The target was a DUF952 domain-containing protein.

Target sequence: MIWHIALKTDWVDAQAVGDYCVSTRGMTLDEVGYIHCSKPEQIEGVAERFYSDLSELLLLEIDPDLVDADIIDEPPAPGVEELFAHIYGPLPIAAVRSVRQWTKSETGWQLPDQGPESAAALSEPFSA

Starting nanobody, numbered sequentially along its chain: EVQLVESGGGLVQAGGSLRLSCVASGITLFFRTMAWYRQPPGNERDWVATILGMIEFYADSVKGRFTVSRDNAKNTLYLQMNSLEPEDTATYYCWDVHIKIWGQGTLVTVSS

Structure prediction before any mutation:
Amino acid sequence: MIWHIALKTDWVDAQAVGDYCVSTRGMTLDEVGYIHCSKPEQIEGVAERFYSDLSELLLLEIDPDLVDADIIDEPPAPGVEELFAHIYGPLPIAAVRSVRQWTKSETGWQLPDQGPESAAALSEPFSA
Amino acid sequence: EVQLVESGGGLVQAGGSLRLSCVASGITLFFRTMAWYRQPPGNERDWVATILGMIEFYADSVKGRFTVSRDNAKNTLYLQMNSLEPEDTATYYCWDVHIKIWGQGTLVTVSS
């Protein structure tokens, strides 16, 4: 499983369309060419580096077998050795196995010891 | 339209300092990954530094002498260059890692 840090508004918009097309906050798939994703152990670092001003995020659990686009592990920038998964195309919402709500703690962006899959599932007030 | 405009280059004696600026328009730099490259005369473009969120990465040849930073209020990326050497002579470019666009460059000449 690979994971994506998402804003709630972007996820809600994607559900109306059927595809999620945001690379990272404020940058679209069309602008960047890929959707930036994380392995479980990388999520906290990404949130601290890029989402320190926010207190609420979503975690999208992605089944890579349901993604038609190429998924490539590569460095995110020159001089960086750490590899991140990049999806080179739209993410079908059907490939998202779970959506977790993630609230920033007093000590920062911390996940449960057992990883992102232990974070609370998103609850909708008016589920069918 | 996205544009990156470098400035701050010039002639400086060895041991001197310069601060380069890269002003962005059409995008907000706050959470973007940006890099500096340089192209020495007659050579290929070489990576100098990357800013990835709050984390900075440097080529070995510039570590301890160069510092990359950003000012979100001015939408500007900086490269502070200290202890300049003649080998630092190059045209310096900023680069948006995500959308892969270059600025026009600013020439730095370091005299001995």

All structures and binding outcomes described here were computed, and none was measured.

## Mutant 1: positions 52 and 57

Leu52Phe + Phe57Ile, both in the binder's CDR2, was likely an improvement on the starting design and became the running best. Leu52 had touched target Phe50 and Val80; the phenyl ring also reached Arg49 and Pro76, plausibly filling more of the space between helix and loop. Ile57 kept the contacts with target Gly79 and Val80. Neither edit could be credited alone.

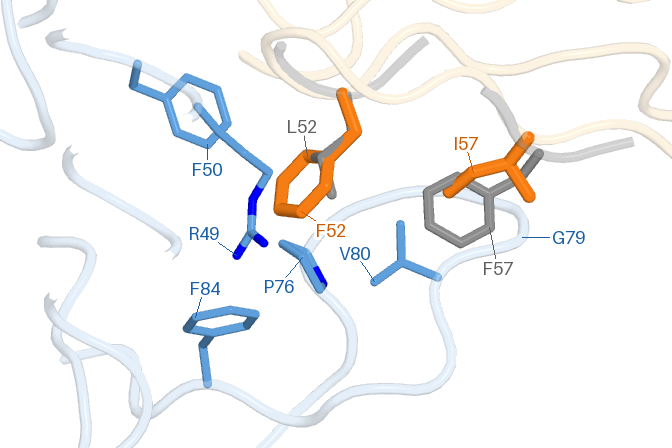
Leu52Phe + Phe57Ile near target Phe50, Pro76 and Val80, with old side chains gray, new ones orange and target residues blue. These views use one predicted model apiece and draw its polar contacts as dashes; the description keeps to bonds found in a majority of the models.

## Mutant 2: positions 32 and 98

With Arg32Lys + His98Phe, predicted binding came out weaker than for the running best. In CDR1, Lys32 lay against target Met27 as arginine had. In CDR3, Phe98 kept target Met27 and Val32 and added Thr24, while binder Ile99 shifted from target Glu31 to Met27. The contacts did not clearly explain the loss.

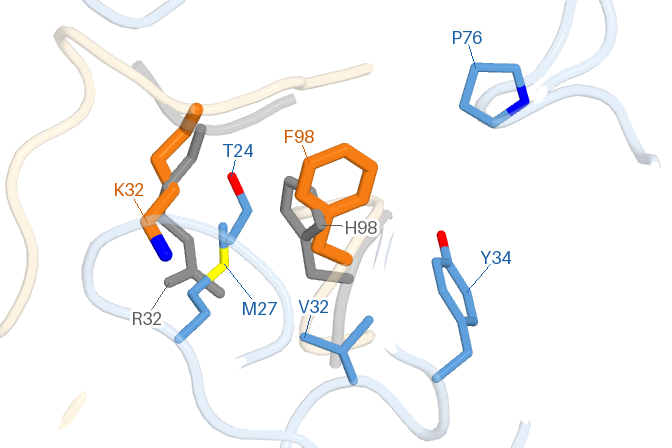
Arg32Lys + His98Phe beside target Thr24, Met27 and Val32.

## Mutant 3: positions 32 and 52

In terms of modelled binding, Arg32Leu + Phe52Leu was a step backward. Leu32 only grazed target Met27, and Leu52 retained Phe50 but lost Arg49, Pro76 and Val80. Binder Phe30 and Phe31 also parted from target Asp53, suggesting looser packing in both loops.

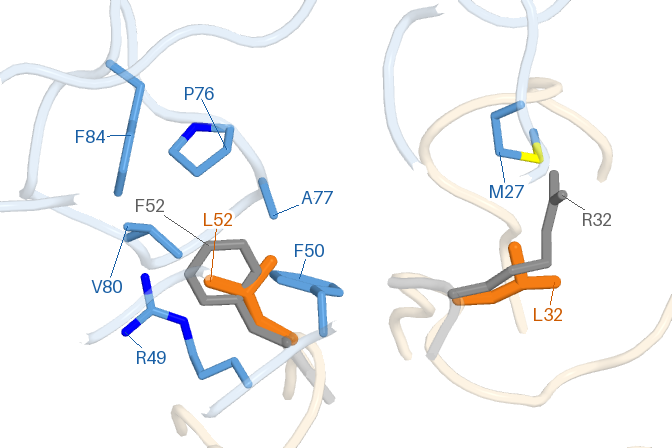
Arg32Leu + Phe52Leu with target Met27, Phe50, Pro76 and Val80.

## Mutant 4: position 98

Predicted binding improved after His98Asp, and the edit was carried forward. Aspartate preserved histidine's contacts with target Met27 and Val32 and added a hydrogen bond to His36. A compact polar group apparently suited this site better than a ring.

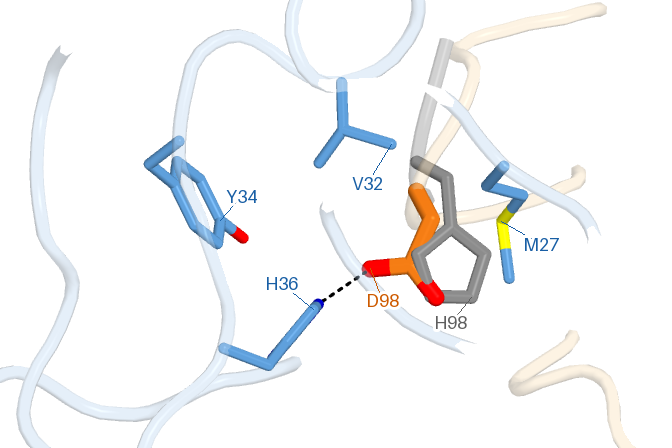
His98Asp among target Met27, Val32, Tyr34 and His36.

## Mutant 5: position 30

Phe30Pro in CDR1 left computed binding flat against the running best and was not retained. Phenylalanine had rested against target Asp53, whereas proline made no lasting contact. That pairing of a nonpolar ring with an acidic residue probably contributed little.

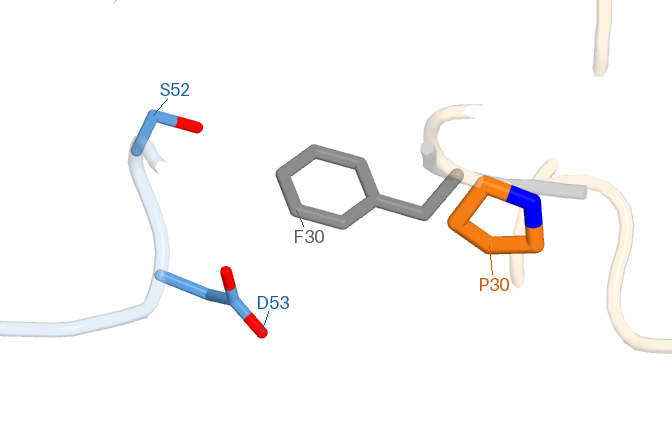
Phe30Pro near target Ser52 and Asp53.

## Mutant 6: positions 31 and 54

The binder bearing Phe31Tyr + Met54Gly was predicted to stick to the target better than the running best, which it replaced. Tyr31 kept target Phe50 and recovered a contact with Arg25 seen in the starting design. Gly54 gave up methionine's marginal contact with target Arg49, from which binder Phe52 also withdrew. The hydroxyl may have suited the polar surroundings of Arg25, or glycine may have eased the CDR2 turn; the effects were not separated.

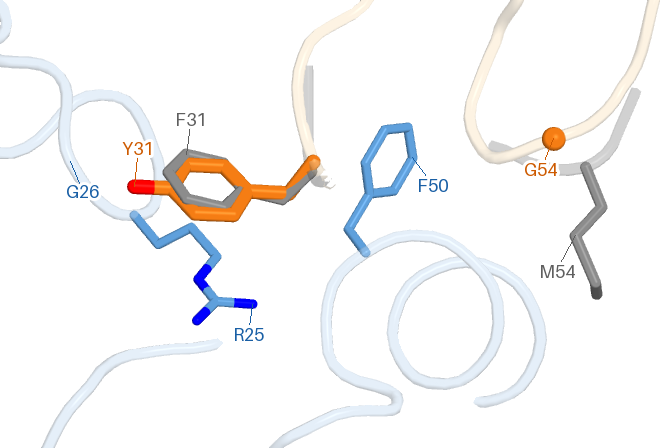
Phe31Tyr + Met54Gly with target Arg25, Gly26 and Phe50.

## Mutant 7: positions 31 and 55

Tyr31Arg + Ile55Gly was likely a major setback. Arg31 gained a hydrogen bond to target Ser52 and a salt bridge to Asp53, but left Phe50 and brought its positive charge close to Arg25. Gly55 lost isoleucine's contact with target Arg49, and binder Phe52 lost target Pro76 and Phe84. Repulsion and lost packing presumably outweighed the new polar bonds.

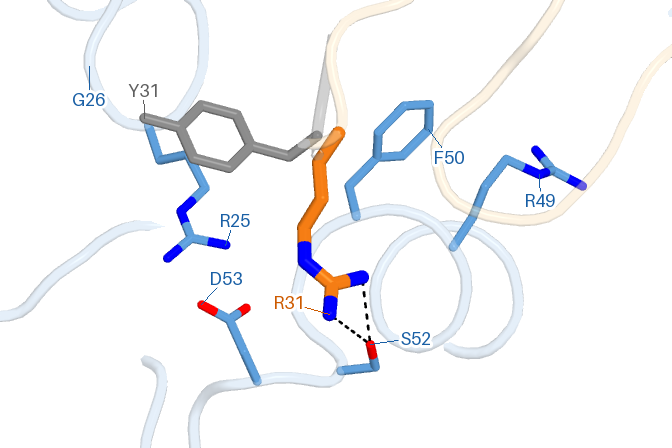
Tyr31Arg among target Arg25, Phe50, Ser52 and Asp53.

## Mutant 8: positions 52 and 98

With Phe52Leu + Asp98Phe, computed binding came out far weaker than for the running best. Leu52 touched target Arg49 and Phe50 but no longer reached Pro76, Val80 or Phe84. Phe98 gained target Thr24, but its side chain could not hydrogen-bond to His36. Either edit could have contributed.

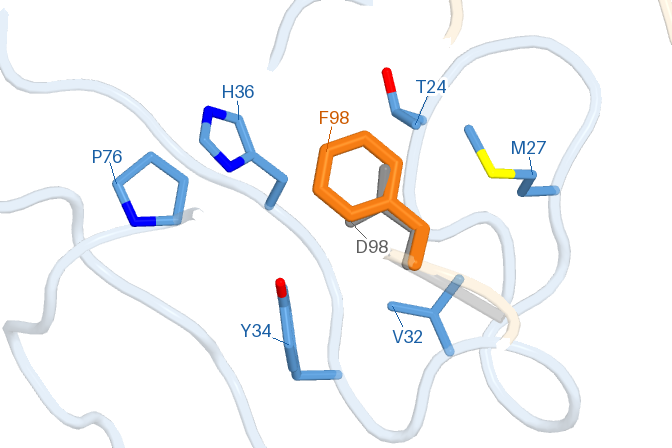
Asp98Phe beside target Thr24, Met27, Val32 and His36.

## Mutant 9: positions 32 and 52

In terms of predicted binding, Arg32Leu + Phe52Ala was a large step backward. Leu32 still met target Met27, but Ala52 retained only Phe50, probably leaving the hydrophobic patch underfilled. The hydrogen bond between binder Asp98 and target His36 also disappeared.

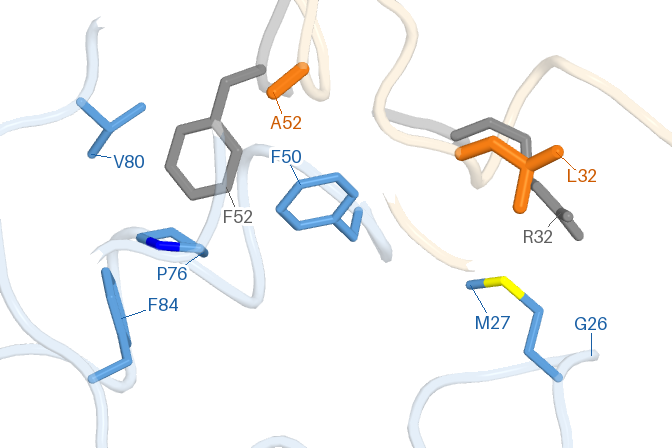
Arg32Leu + Phe52Ala with target Met27, Phe50, Pro76, Val80 and Phe84.

## Mutant 10: positions 57 and 98

Modelled binding after Ile57Tyr + Asp98Asn remained comparable, so the running best stood. Tyr57 covered target Gly79 and Val80 as isoleucine had. Asn98 kept target Met27 but lost Val32 and the bond to His36, suggesting that this bond alone did not explain aspartate's earlier advantage.

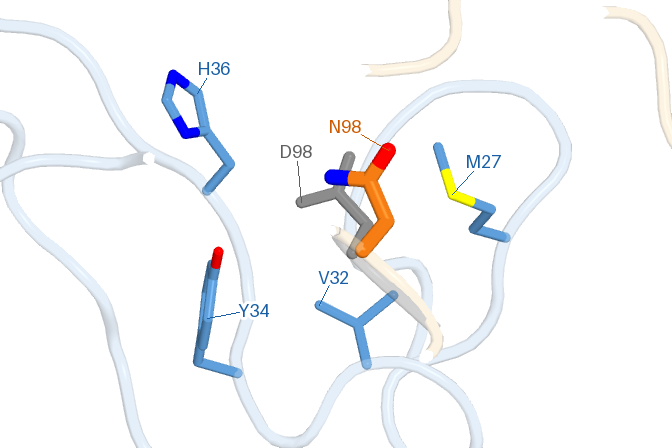
Asp98Asn near target Met27, Val32 and His36.

## Mutant 11: positions 52 and 55

Phe52Trp + Ile55Asp left predicted binding level with the running best and was not adopted. Trp52 held all of phenylalanine's contacts and added target Arg49, with which Asp55 formed a salt bridge in place of isoleucine's packing. Either both edits were tolerated or their effects cancelled.

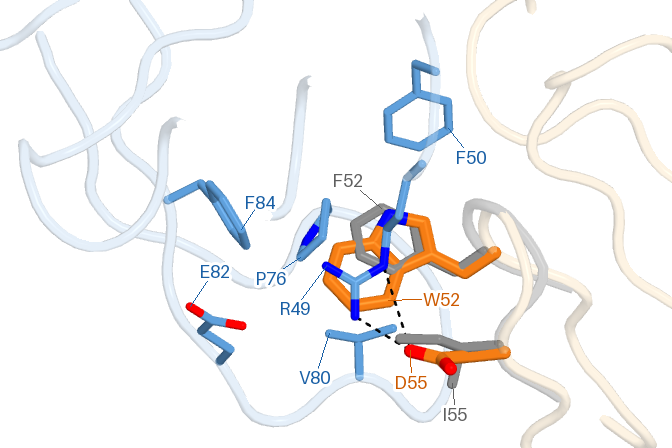
Phe52Trp + Ile55Asp beside target Arg49, Phe50, Pro76 and Phe84.

## Mutant 12: positions 52 and 53

The binder bearing Phe52Trp + Gly53Trp was expected to hold the target far less well than the running best. Gly53 had only skimmed target Arg49 and Phe50. Trp53 lay against both, while Trp52 kept target Pro76, Val80 and Phe84 but lost Phe50. Since the previous mutant had accommodated Trp52, crowding from position 53 seemed the likelier cause.

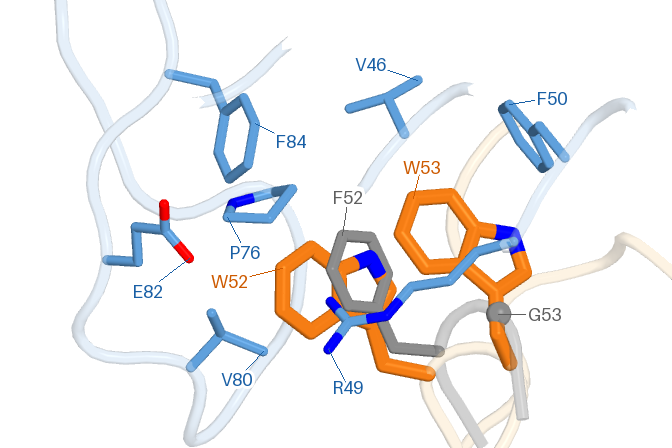
Phe52Trp + Gly53Trp with target Arg49, Phe50, Val80 and Phe84.

## Mutant 13: position 30

Phe30Leu was likely neutral and was not kept. Leucine made only glancing contact with target Asp53, where phenylalanine had rested. As with proline, the result suggested that little depended on this ring.

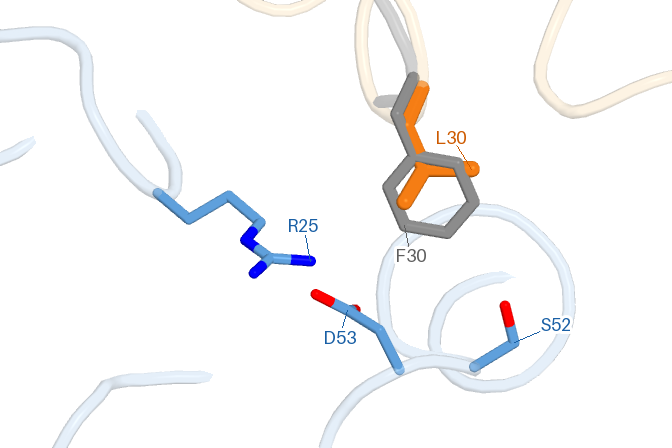
Phe30Leu near target Arg25, Ser52 and Asp53.

## Mutant 14: positions 52 and 98

With Phe52Val + Asp98Ser, predicted binding came out much weaker than for the running best. Val52 reached only target Phe50, while Ser98 kept Met27 and Val32 without bonding to His36. Because mutant 10 had tolerated losing that bond, the smaller side chain at position 52 was the more probable cause.

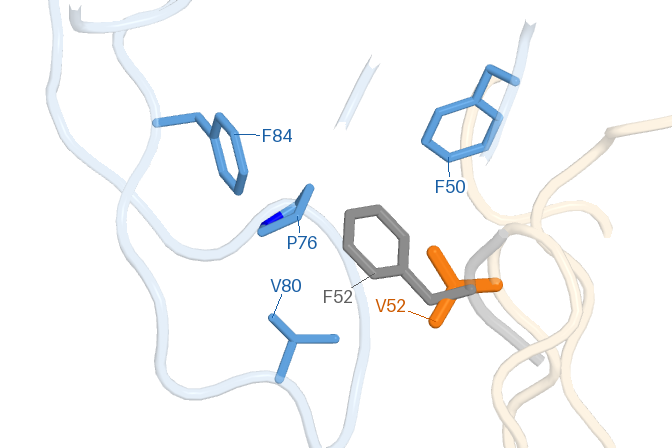
Phe52Val facing target Phe50, Pro76, Val80 and Phe84.

## Mutant 15: position 57

In terms of computed binding, Ile57Tyr was neither a gain nor a loss, and isoleucine stayed. Both side chains lay on target Gly79 and Val80, so this stretch of loop seemed to offer nothing extra to a ring or hydroxyl.

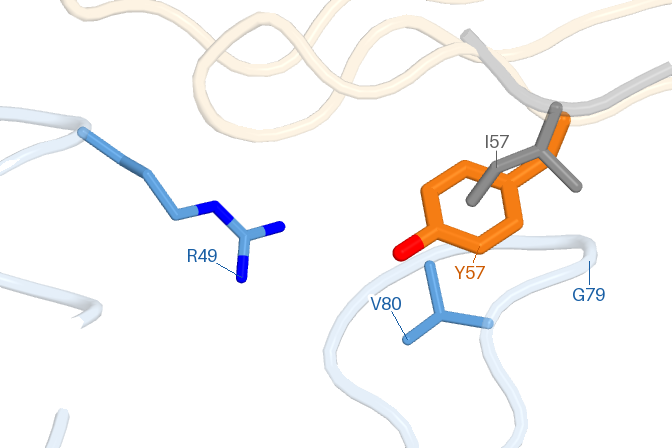
Ile57Tyr beside target Arg49, Gly79 and Val80.

## Mutant 16: positions 32 and 53

Predicted binding deteriorated sharply after Arg32Met + Gly53Trp. Met32 preserved the contact with target Met27. Trp53 again settled against target Arg49 and Phe50, and binder Phe52 lost target Pro76 and Phe84. In both mutants containing it, Trp53 thus appeared to disturb its aromatic neighbor.

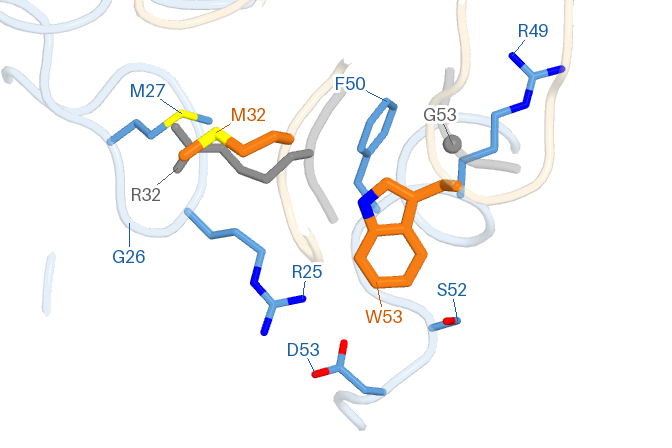
Arg32Met + Gly53Trp with target Met27, Arg49 and Phe50.

## Mutant 17: position 98

Asp98Tyr brought modelled binding down from that of the running best. Tyrosine maintained the contacts with target Met27 and Val32 but lost the bond to His36. As asparagine had shed that bond without evident cost, the ring's bulk was a plausible culprit.

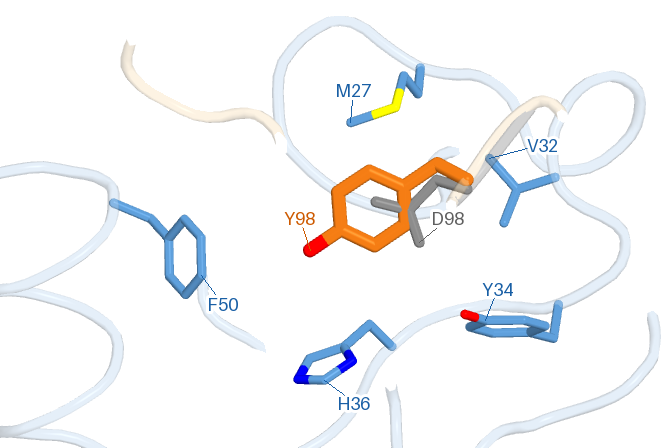
Asp98Tyr among target Met27, Val32, Tyr34 and His36.

## Mutant 18: positions 57 and 100

The binder bearing Ile57Thr + Lys100Arg was predicted to stick about as well as the running best and did not replace it. Thr57 kept target Gly79 but lost Val80. In CDR3, Arg100 reproduced lysine's hydrogen bond to the backbone of target Val32, consistent with an exchange of similar donors.

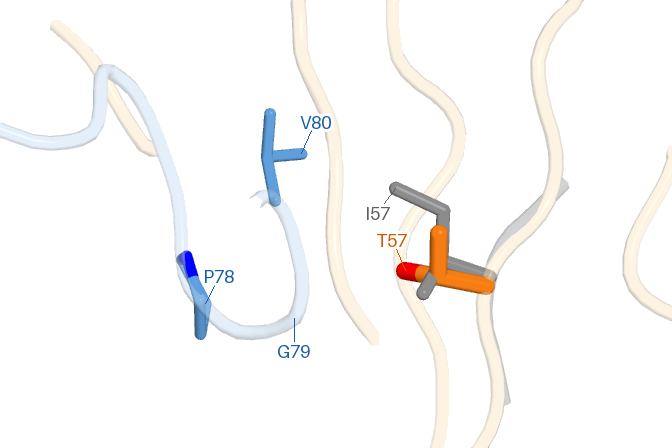
Ile57Thr near target Pro78, Gly79 and Val80.

## Final design and target preferences

The best design was mutant 6, which carried Phe31Tyr + Leu52Phe + Met54Gly + Phe57Ile + His98Asp. It was predicted to bind far better than the starting design, and its interface was modelled with confidence.

Final sequence: EVQLVESGGGLVQAGGSLRLSCVASGITLFYRTMAWYRQPPGNERDWVATIFGGIEIYADSVKGRFTVSRDNAKNTLYLQMNSLEPEDTATYYCWDVDIKIWGQGTLVTVSS

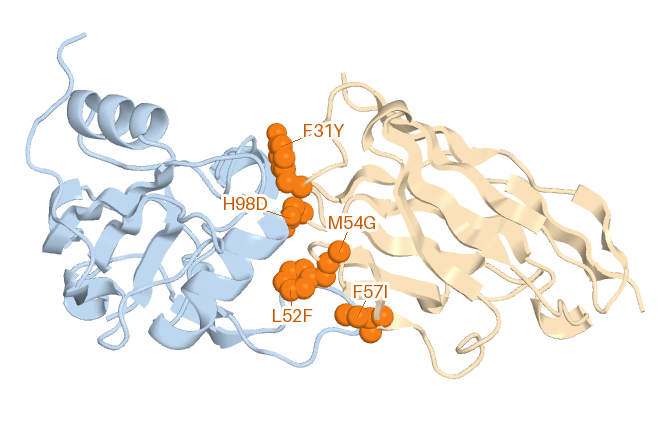
The final complex, with the target pale blue, the binder pale orange and side chains differing from the start as orange spheres.

The predictions most consistently favored a large aromatic residue at binder position 52, spanning target Phe50, Pro76, Val80 and Phe84, although this position was never edited alone. At position 98 they favored a compact polar residue near target Met27 and His36, with aspartate and asparagine faring similarly. They also preferred Tyr31, against target Arg25 and Phe50, in combination with Gly54.

Binder positions 30 and 57 were permissive, and Asp55 and Arg100 were tolerated in their respective pairs. Binder Tyr37, Trp47, Thr50 and Val97 held the target loop around Pro78 but went untested, while Arg32 was changed only alongside other suspect edits. The predictions argued against smaller aliphatic residues at position 52, tryptophan at 53, aromatic rings at 98, and arginine at 31 combined with glycine at 55.